# A nanobody against a bacterial DUF1844 protein

The target is a bacterial protein containing a DUF1844 domain; this sequence may be just one domain of it.

Target sequence: MQQQFSFGGKPTFLGFVQTMAANALIALGEVSNPLTGKQEVNLPQAKYAIDLLEMLKEKTQGNLTDDEQAELERVLTELRLKFVSVYNRLKEEVR

Starting nanobody: EVQLVESGGGLVQPGGSLRLSCAASGRTSSIFLIGWFRQAPGQEREFVALIWIRSGSTDYSDSAKGRFTISRDNAKNTVYLQMNSLKPEDTGVYFCAADLWDDSDPAYWGQGTQVTVSS

Backbone model:
Amino acid sequence: MQQQFSFGGKPTFLGFVQTMAANALIALGEVSNPLTGKQEVNLPQAKYAIDLLEMLKEKTQGNLTDDEQAELERVLTELRLKFVSVYNRLKEEVR
Amino acid sequence: EVQLVESGGGLVQPGGSLRLSCAASGRTSSIFLIGWFRQAPGQEREFVALIWIRSGSTDYSDSAKGRFTISRDNAKNTVYLQMNSLKPEDTGVYFCAADLWDDSDPAYWGQGTQVTVSS
């Protein structure tokens, strides 16, 4: 019996990065949480998700294709700036 | 607890440079990020620059990109903002802020340092 596996059916680095980015966006309230249906900010989860991707960047240094490296950098830049935007809005009352 | 002390502000002519310092003390090992924000009178606080402590990655607002550089000296627990090609619209009180991994504490802010860019 032959099992058919496409090369696109395996986990990919880009797919993993995109999944972690989605989790971060949910935590930042940019995307509805699929389990609750609500857009809510969870800064601890957002910090964790961003730091996970930072850890991946560190651990994969020198081992990514050009496309993988570019997408990881793009995702991190976007998430970090969205984090600051959300963070600044939520913390304005403590200034 | 973390304490932040800014320094290095002052009066400078357009096109000039200033270097701000943010000295951190206390539970500095728990710091997740340090950033610089600024506020002109009657305006909302504006993001300027950010450094992520794990990776050393930096991010800048559009107005800061290309002119300002954030950096750190871990031995001194100090973060710097090198501001070049200053413009009158850069005038304001500059605050550093630290956010910790511990979500139970509010973000820590310094008292601010005044930067004035005028002829």

The site is mostly helical. One stretch of the target presents Lys47, Ile50, Asp51, Glu54 and Glu58, and another presents Arg80, Phe83, Val84, Tyr87 and Lys91. Numbering is sequential along each chain, without an antibody scheme.

Nothing here has been made or assayed: all structures and binding effects are predictions. Each round applies replacements to the parent, the best nanobody so far.

## CDR2 and the loops around target Lys47

Round 1 is R54K+S57G+D99F. Binder Arg54 forms salt bridges with target Asp51 and Glu58, Ser57 hydrogen-bonds to target Glu54, and Asp99 pairs with target Lys47. Predicted engagement is reduced, and the parent stays. The variant has no reliable pose, so the cost cannot be traced to any one of these polar positions.

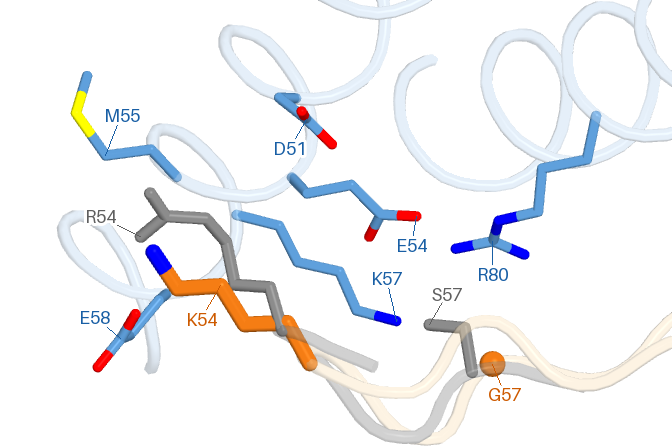
R54K and S57G near target Asp51, Glu54, Glu58 and Arg80, with old side chains gray, new ones orange and target residues blue. These views use one predicted model apiece and draw its polar contacts as dashes; some don't hold up in repeat predictions, and the text doesn't count them.

Round 2 is F32R+L100Q. Binder Phe32 lies against target Lys47, Asp51 and Phe83, while the Leu100 backbone hydrogen-bonds to that lysine. Given this pair, the model expects greatly diminished binding, and neither is kept. The placement is uncertain, but exchanging a ring for a positive charge beside Lys47 is a plausible cause.

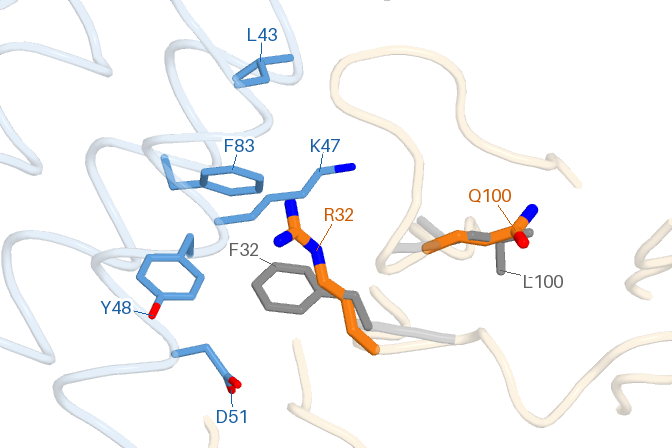
F32R and L100Q, overlaid on the parent's pose, near target Lys47, Tyr48, Asp51 and Phe83.

Round 3 is A97M+W101R. Binder Ala97 has no steady contact, and Trp101 rests on target Lys47. With these applied, modelled binding strengthens, and the variant becomes the parent. Met97 reaches target Tyr87 and Arg101 forms a salt bridge with target Asp51, although binder Arg54 stops packing against that aspartate. The added nonpolar surface and the new charge pair could both help.

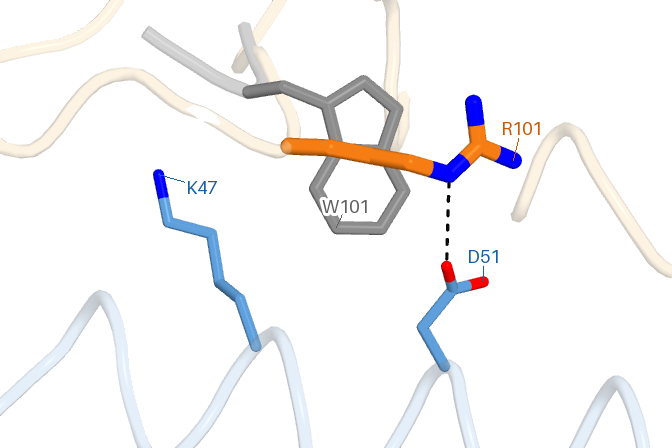
W101R beside target Lys47 and Asp51.

## Binder Trp52 and the target's acidic patch

Round 4 is W52D+M97Y. Binder Trp52 spans target Ile50, Arg80 and Phe83, and Met97 touches target Tyr87. Relative to the parent, predicted binding deteriorates sharply, and the pair is dropped. No dependable pose emerges. Aspartate probably cannot replace the indole's broad nonpolar surface, though the bulkier Tyr97 may also interfere.

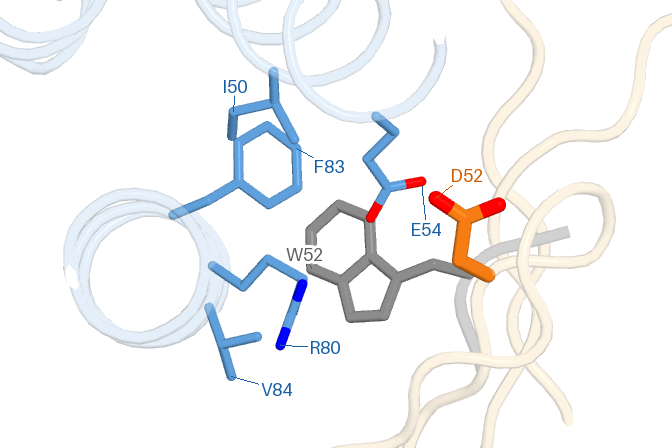
W52D, overlaid on the parent's pose, among target Ile50, Arg80, Phe83 and Val84.

Round 5 is R54P+D103S. Binder Arg54 bridges target Asp51 and Glu58 and lies along Glu54 and Met55; binder Asp103 only grazes target Lys47. The modelled complex seems more loosely bound, so the parent stands. Pro54 makes no lasting contact, while Ser103 still grazes the lysine. The lost salt bridges are the likelier explanation.

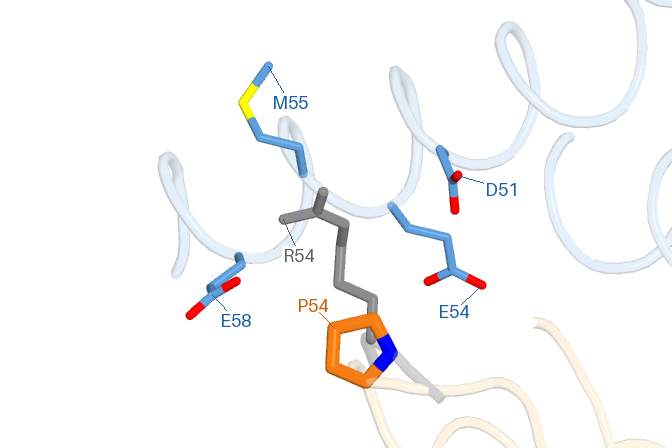
R54P facing target Asp51, Glu54, Met55 and Glu58.

Round 6 is W52Q+R54E, replacing the binder's tryptophan on target Ile50, Arg80 and Phe83 and its arginine at target Asp51 and Glu58. This variant loses much of its predicted affinity and is discarded. The model cannot place it with confidence. Glutamine offers less packing surface, and glutamate would face an acidic patch, so both replacements are suspect.

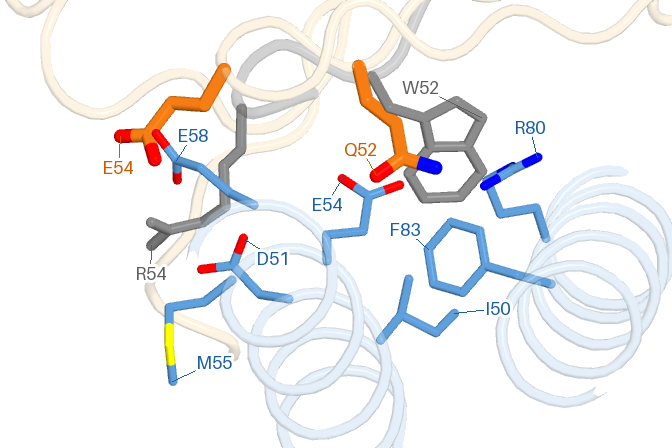
W52Q and R54E, overlaid on the parent's pose, near target Ile50, Asp51, Glu58, Arg80 and Phe83.

Round 7 is L33N+R101E. Binder Leu33 touches target Phe83, and Arg101 pairs with target Asp51. Computed engagement falls, leaving the parent in place. Asn33 hardly reaches the phenylalanine, and Glu101 puts a negative charge near Asp51. Thinner packing and repulsion probably both contribute.

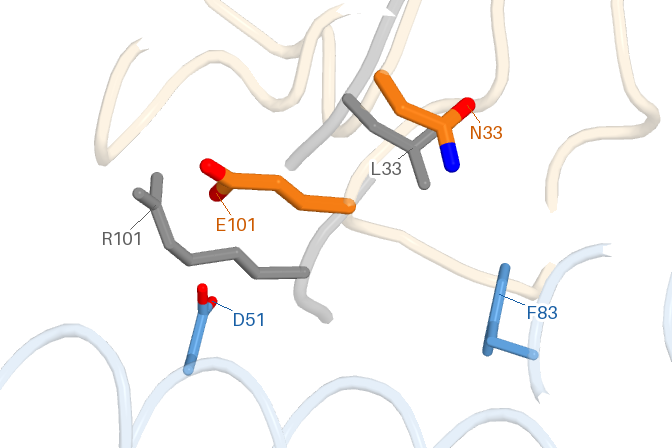
R101E and L33N with target Asp51 and Phe83.

## The flanks at target Arg80 and Lys91

Round 8 is F32I+D59G+S104G. Binder Phe32 covers target Lys47, Ile50 and Asp51; Asp59 pairs with target Arg80 and touches Leu81; binder Ser104 has no regular partner. The model expects far weaker binding, and all are dropped. Without a trustworthy pose, the lost ring, the lost charge and the flexibility of the glycines remain competing explanations.

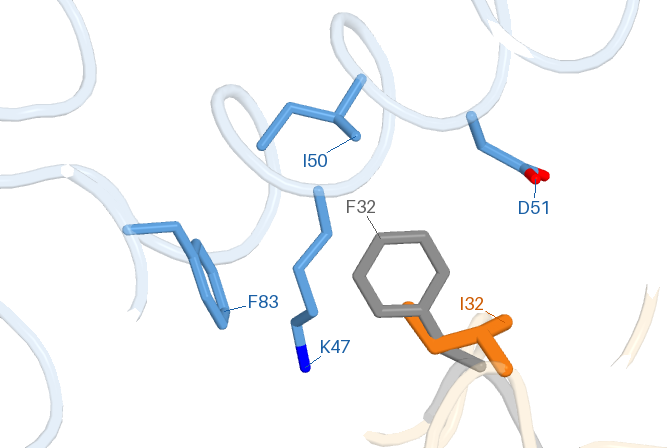
F32I, overlaid on the parent's pose, beside target Lys47, Ile50, Asp51 and Phe83.

Round 9 is R101W+A107D. Binder Arg101 pairs with target Asp51, and Ala107 sits against target Tyr87. With these applied, predicted binding stays about the same, and the parent is retained. The restored Trp101 lies on target Lys47 and Asp51, while Asp107 forms a salt bridge with target Lys91. One charge pair may offset the loss of the other, or both replacements may matter little.

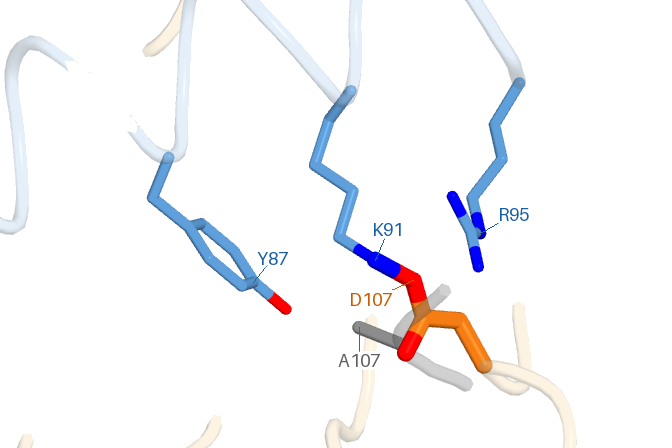
A107D near target Tyr87, Lys91 and Arg95.

Round 10 is D59M+D99N, replacing the binder aspartates paired with target Arg80 and Lys47, respectively. Modelled binding deteriorates severely, and neither is kept. The pose is unresolved. Giving up both salt bridges together may be costly if the new side chains supply nothing in return.

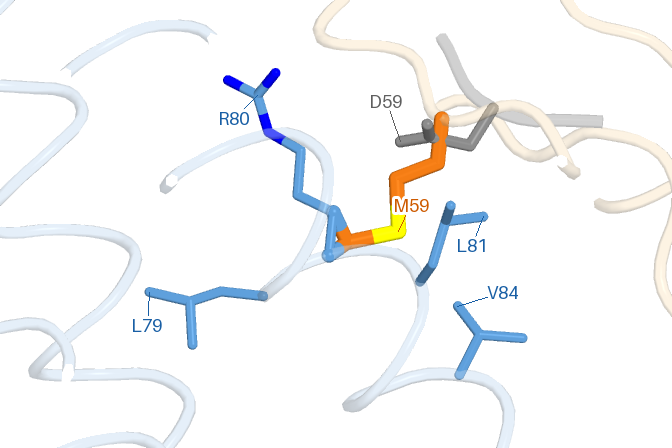
D59M near target Arg80, Leu81 and Val84.

Round 11 is S57Y+D59N+A107D. Binder Ser57 now only brushes target Lys57 and Arg80, Asp59 pairs with that arginine, and Ala107 touches target Tyr87. The predicted complex seems more tightly bound and becomes the parent. Tyr57 lies against target Arg80, Asn59 touches target Val84, and Asp107 again pairs with target Lys91. Binder Phe32 also regains target Phe83, while binder Phe37 leaves target Asn88. The Arg80 salt bridge is thus dispensable here, perhaps because an aromatic ring is also a good partner for arginine.

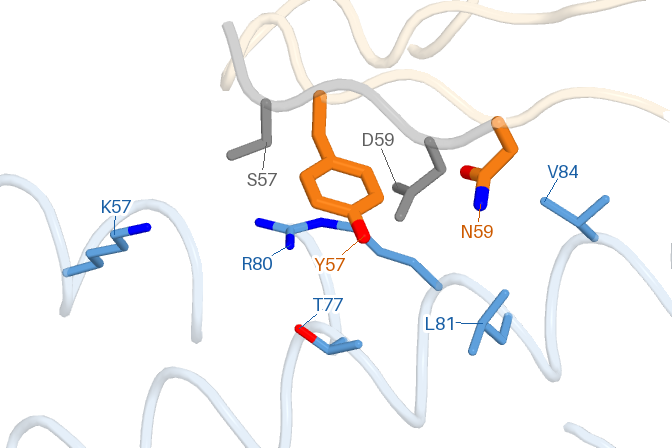
D59N and S57Y near target Thr77, Arg80, Leu81 and Val84.

Round 12 is Y57S+N59D+S104D. It reverts the binder residues touching target Arg80 and Val84, and adds a charge at Ser104, which has no steady contact. The variant loses predicted affinity and is set aside. Ser57 still touches target Arg80, Asp59 recovers its salt bridge, and Asp104 reaches target Pro44, but binder Phe32 loses target Phe83. This supports Tyr57 and Asn59 as a pair, although Asp104 could contribute to the decline.

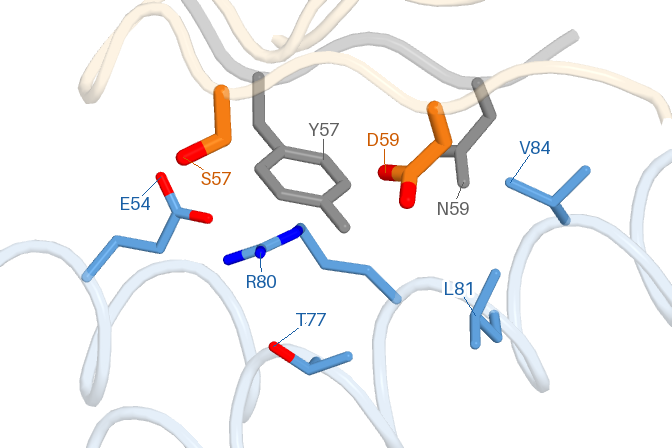
N59D and Y57S near target Glu54, Arg80, Leu81 and Val84.

## Around target Phe83 and Tyr87

Round 13 is L33F+D99L. Binder Leu33 touches target Phe83, while Asp99 pairs with target Lys47 and contacts Tyr87. Predicted engagement improves, making this the parent. Phe33 spans target Phe83 and Tyr87, and Leu99 packs against both rings and target Lys47. Fuller nonpolar coverage seems to outweigh the salt bridge. Phenylalanine and asparagine at binder position 99 fared poorly in rounds 1 and 10, but with other replacements, so leucine's own share is uncertain.

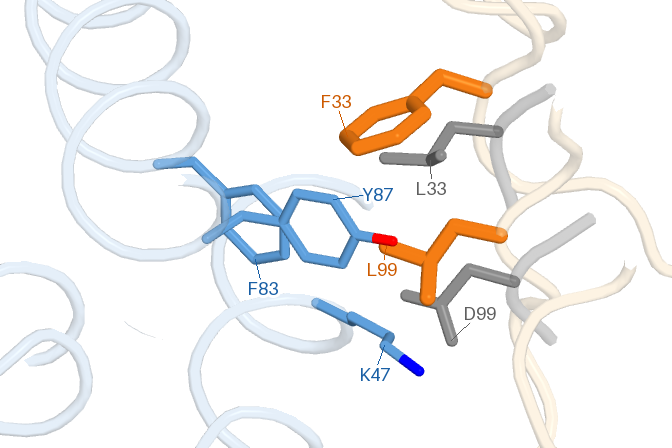
D99L and L33F with target Lys47, Phe83 and Tyr87.

Round 14 is F32L+D105L. Binder Phe32 contacts target Lys47, Ile50, Asp51 and Phe83, whereas binder Asp105 has no consistent partner. The model expects much poorer binding, so the parent stays. Leu32 retains only target Lys47, and Leu105 finds no stable contact. This points to the missing ring, though an indirect effect on CDR3 remains possible.

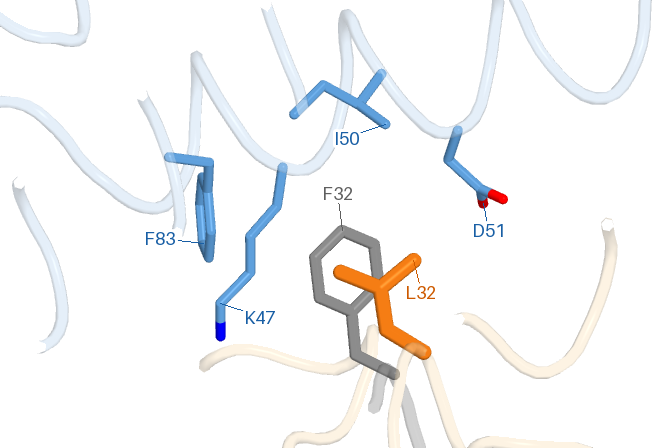
F32L among target Lys47, Ile50, Asp51 and Phe83.

Round 15 is W52D+R54K+N59I. Binder Trp52 covers target Ile50, Arg80 and Phe83, Arg54 bridges target Asp51 and Glu58, and Asn59 touches target Val84. With these applied, computed binding weakens greatly, and none is retained. There is no convincing pose. W52D and R54K have each appeared in an unsuccessful round before, and their effects remain entangled.

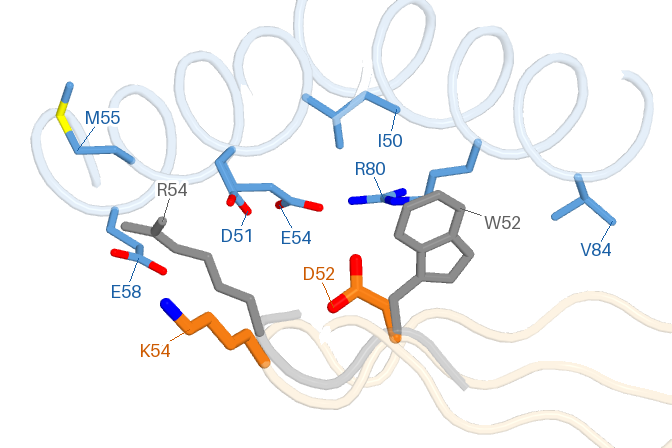
W52D and R54K, overlaid on the parent's pose, near target Ile50, Asp51, Glu58 and Arg80.

Round 16 is F32M+W52Y, replacing the binder rings that share target Ile50 and Phe83. Predicted binding deteriorates steeply, and the parent holds. The variant cannot be reliably positioned. These replacements are fairly conservative, which suggests that size and shape matter at one or both positions, beyond hydrophobicity alone.

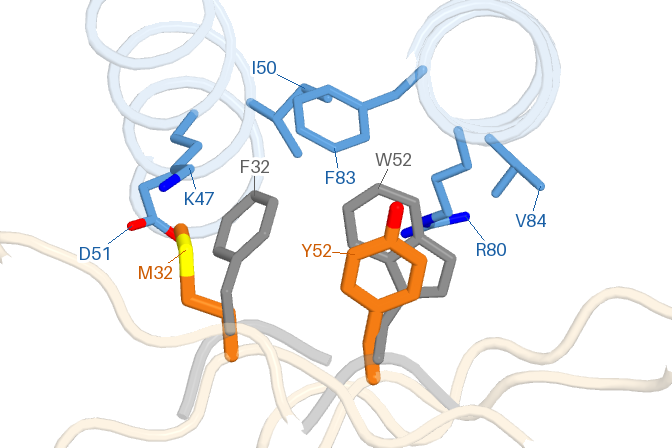
W52Y and F32M, overlaid on the parent's pose, near target Lys47, Ile50, Arg80 and Phe83.

Round 17 is Y57R+L99V+R101Y. Binder Tyr57 rests on target Arg80, Leu99 on target Lys47, Phe83 and Tyr87, and Arg101 pairs with target Asp51. The modelled complex seems far more loosely bound and is not kept. Arg57 brings a like charge against target Arg80, the shorter Val99 reaches only target Tyr87, and Tyr101 hydrogen-bonds to target Asp51 in place of the salt bridge. Binder Phe32 also loses target Ile50 and Asp51. Repulsion and reduced packing probably combine.

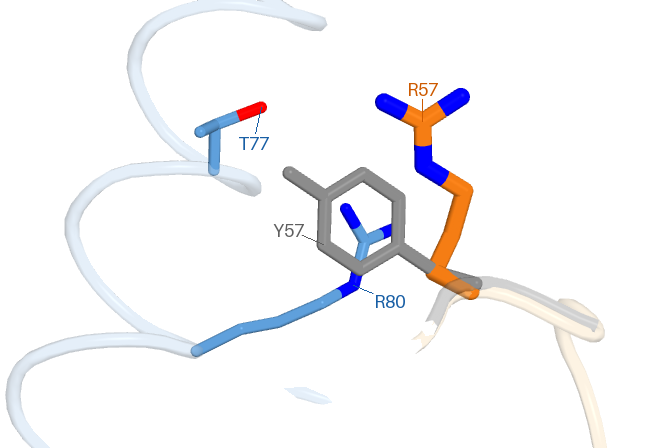
Y57R beside target Thr77 and Arg80.

## What the interface asks for

The best design comes from round 13 and carries L33F+S57Y+D59N+A97M+D99L+W101R+A107D. Its predicted binding is far better than the starting nanobody's, and its interface is modelled with confidence.

Final sequence: EVQLVESGGGLVQPGGSLRLSCAASGRTSSIFFIGWFRQAPGQEREFVALIWIRSGYTNYSDSAKGRFTISRDNAKNTVYLQMNSLKPEDTGVYFCMALLRDDSDPDYWGQGTQVTVSS

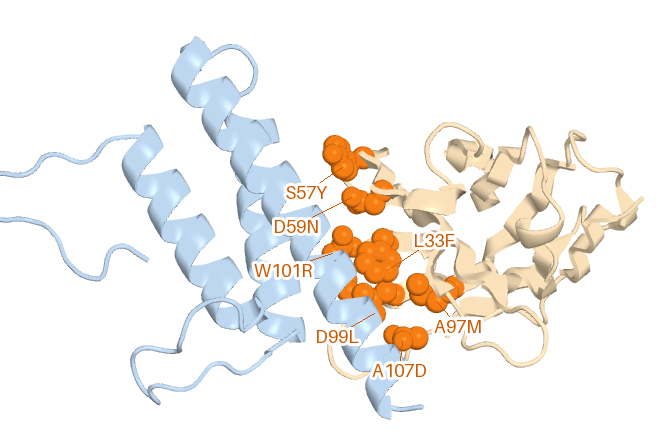
The final complex, with the target pale blue, the binder pale orange and side chains that differ from the start as orange spheres.

The predictions favor large aromatics over target Ile50 and Phe83, supplied by binder Phe32 and Trp52. Every variant replacing either fares far worse, though always alongside other replacements. They also favor nonpolar coverage of target Phe83 and Tyr87, from binder Phe33 and Leu99, with Met97 on the tyrosine. Framework Phe37 and Phe47 extend the surface toward target Val84 and Asn88 and remain unexplored.

Around this core, the models prefer binder Arg54 facing target Asp51 and Glu58, and Tyr57 on target Arg80 together with Asn59 on target Val84. Binder Arg101 pairs with target Asp51 and Asp107 with target Lys91, although neither is shown to help on its own.

The predictions argue against smaller or polar side chains in the core, acids facing the Asp51 patch, and positive charge beside target Arg80. A salt bridge need not be preserved for its own sake: those to target Lys47 and Arg80 both give way to packing in designs predicted to bind better.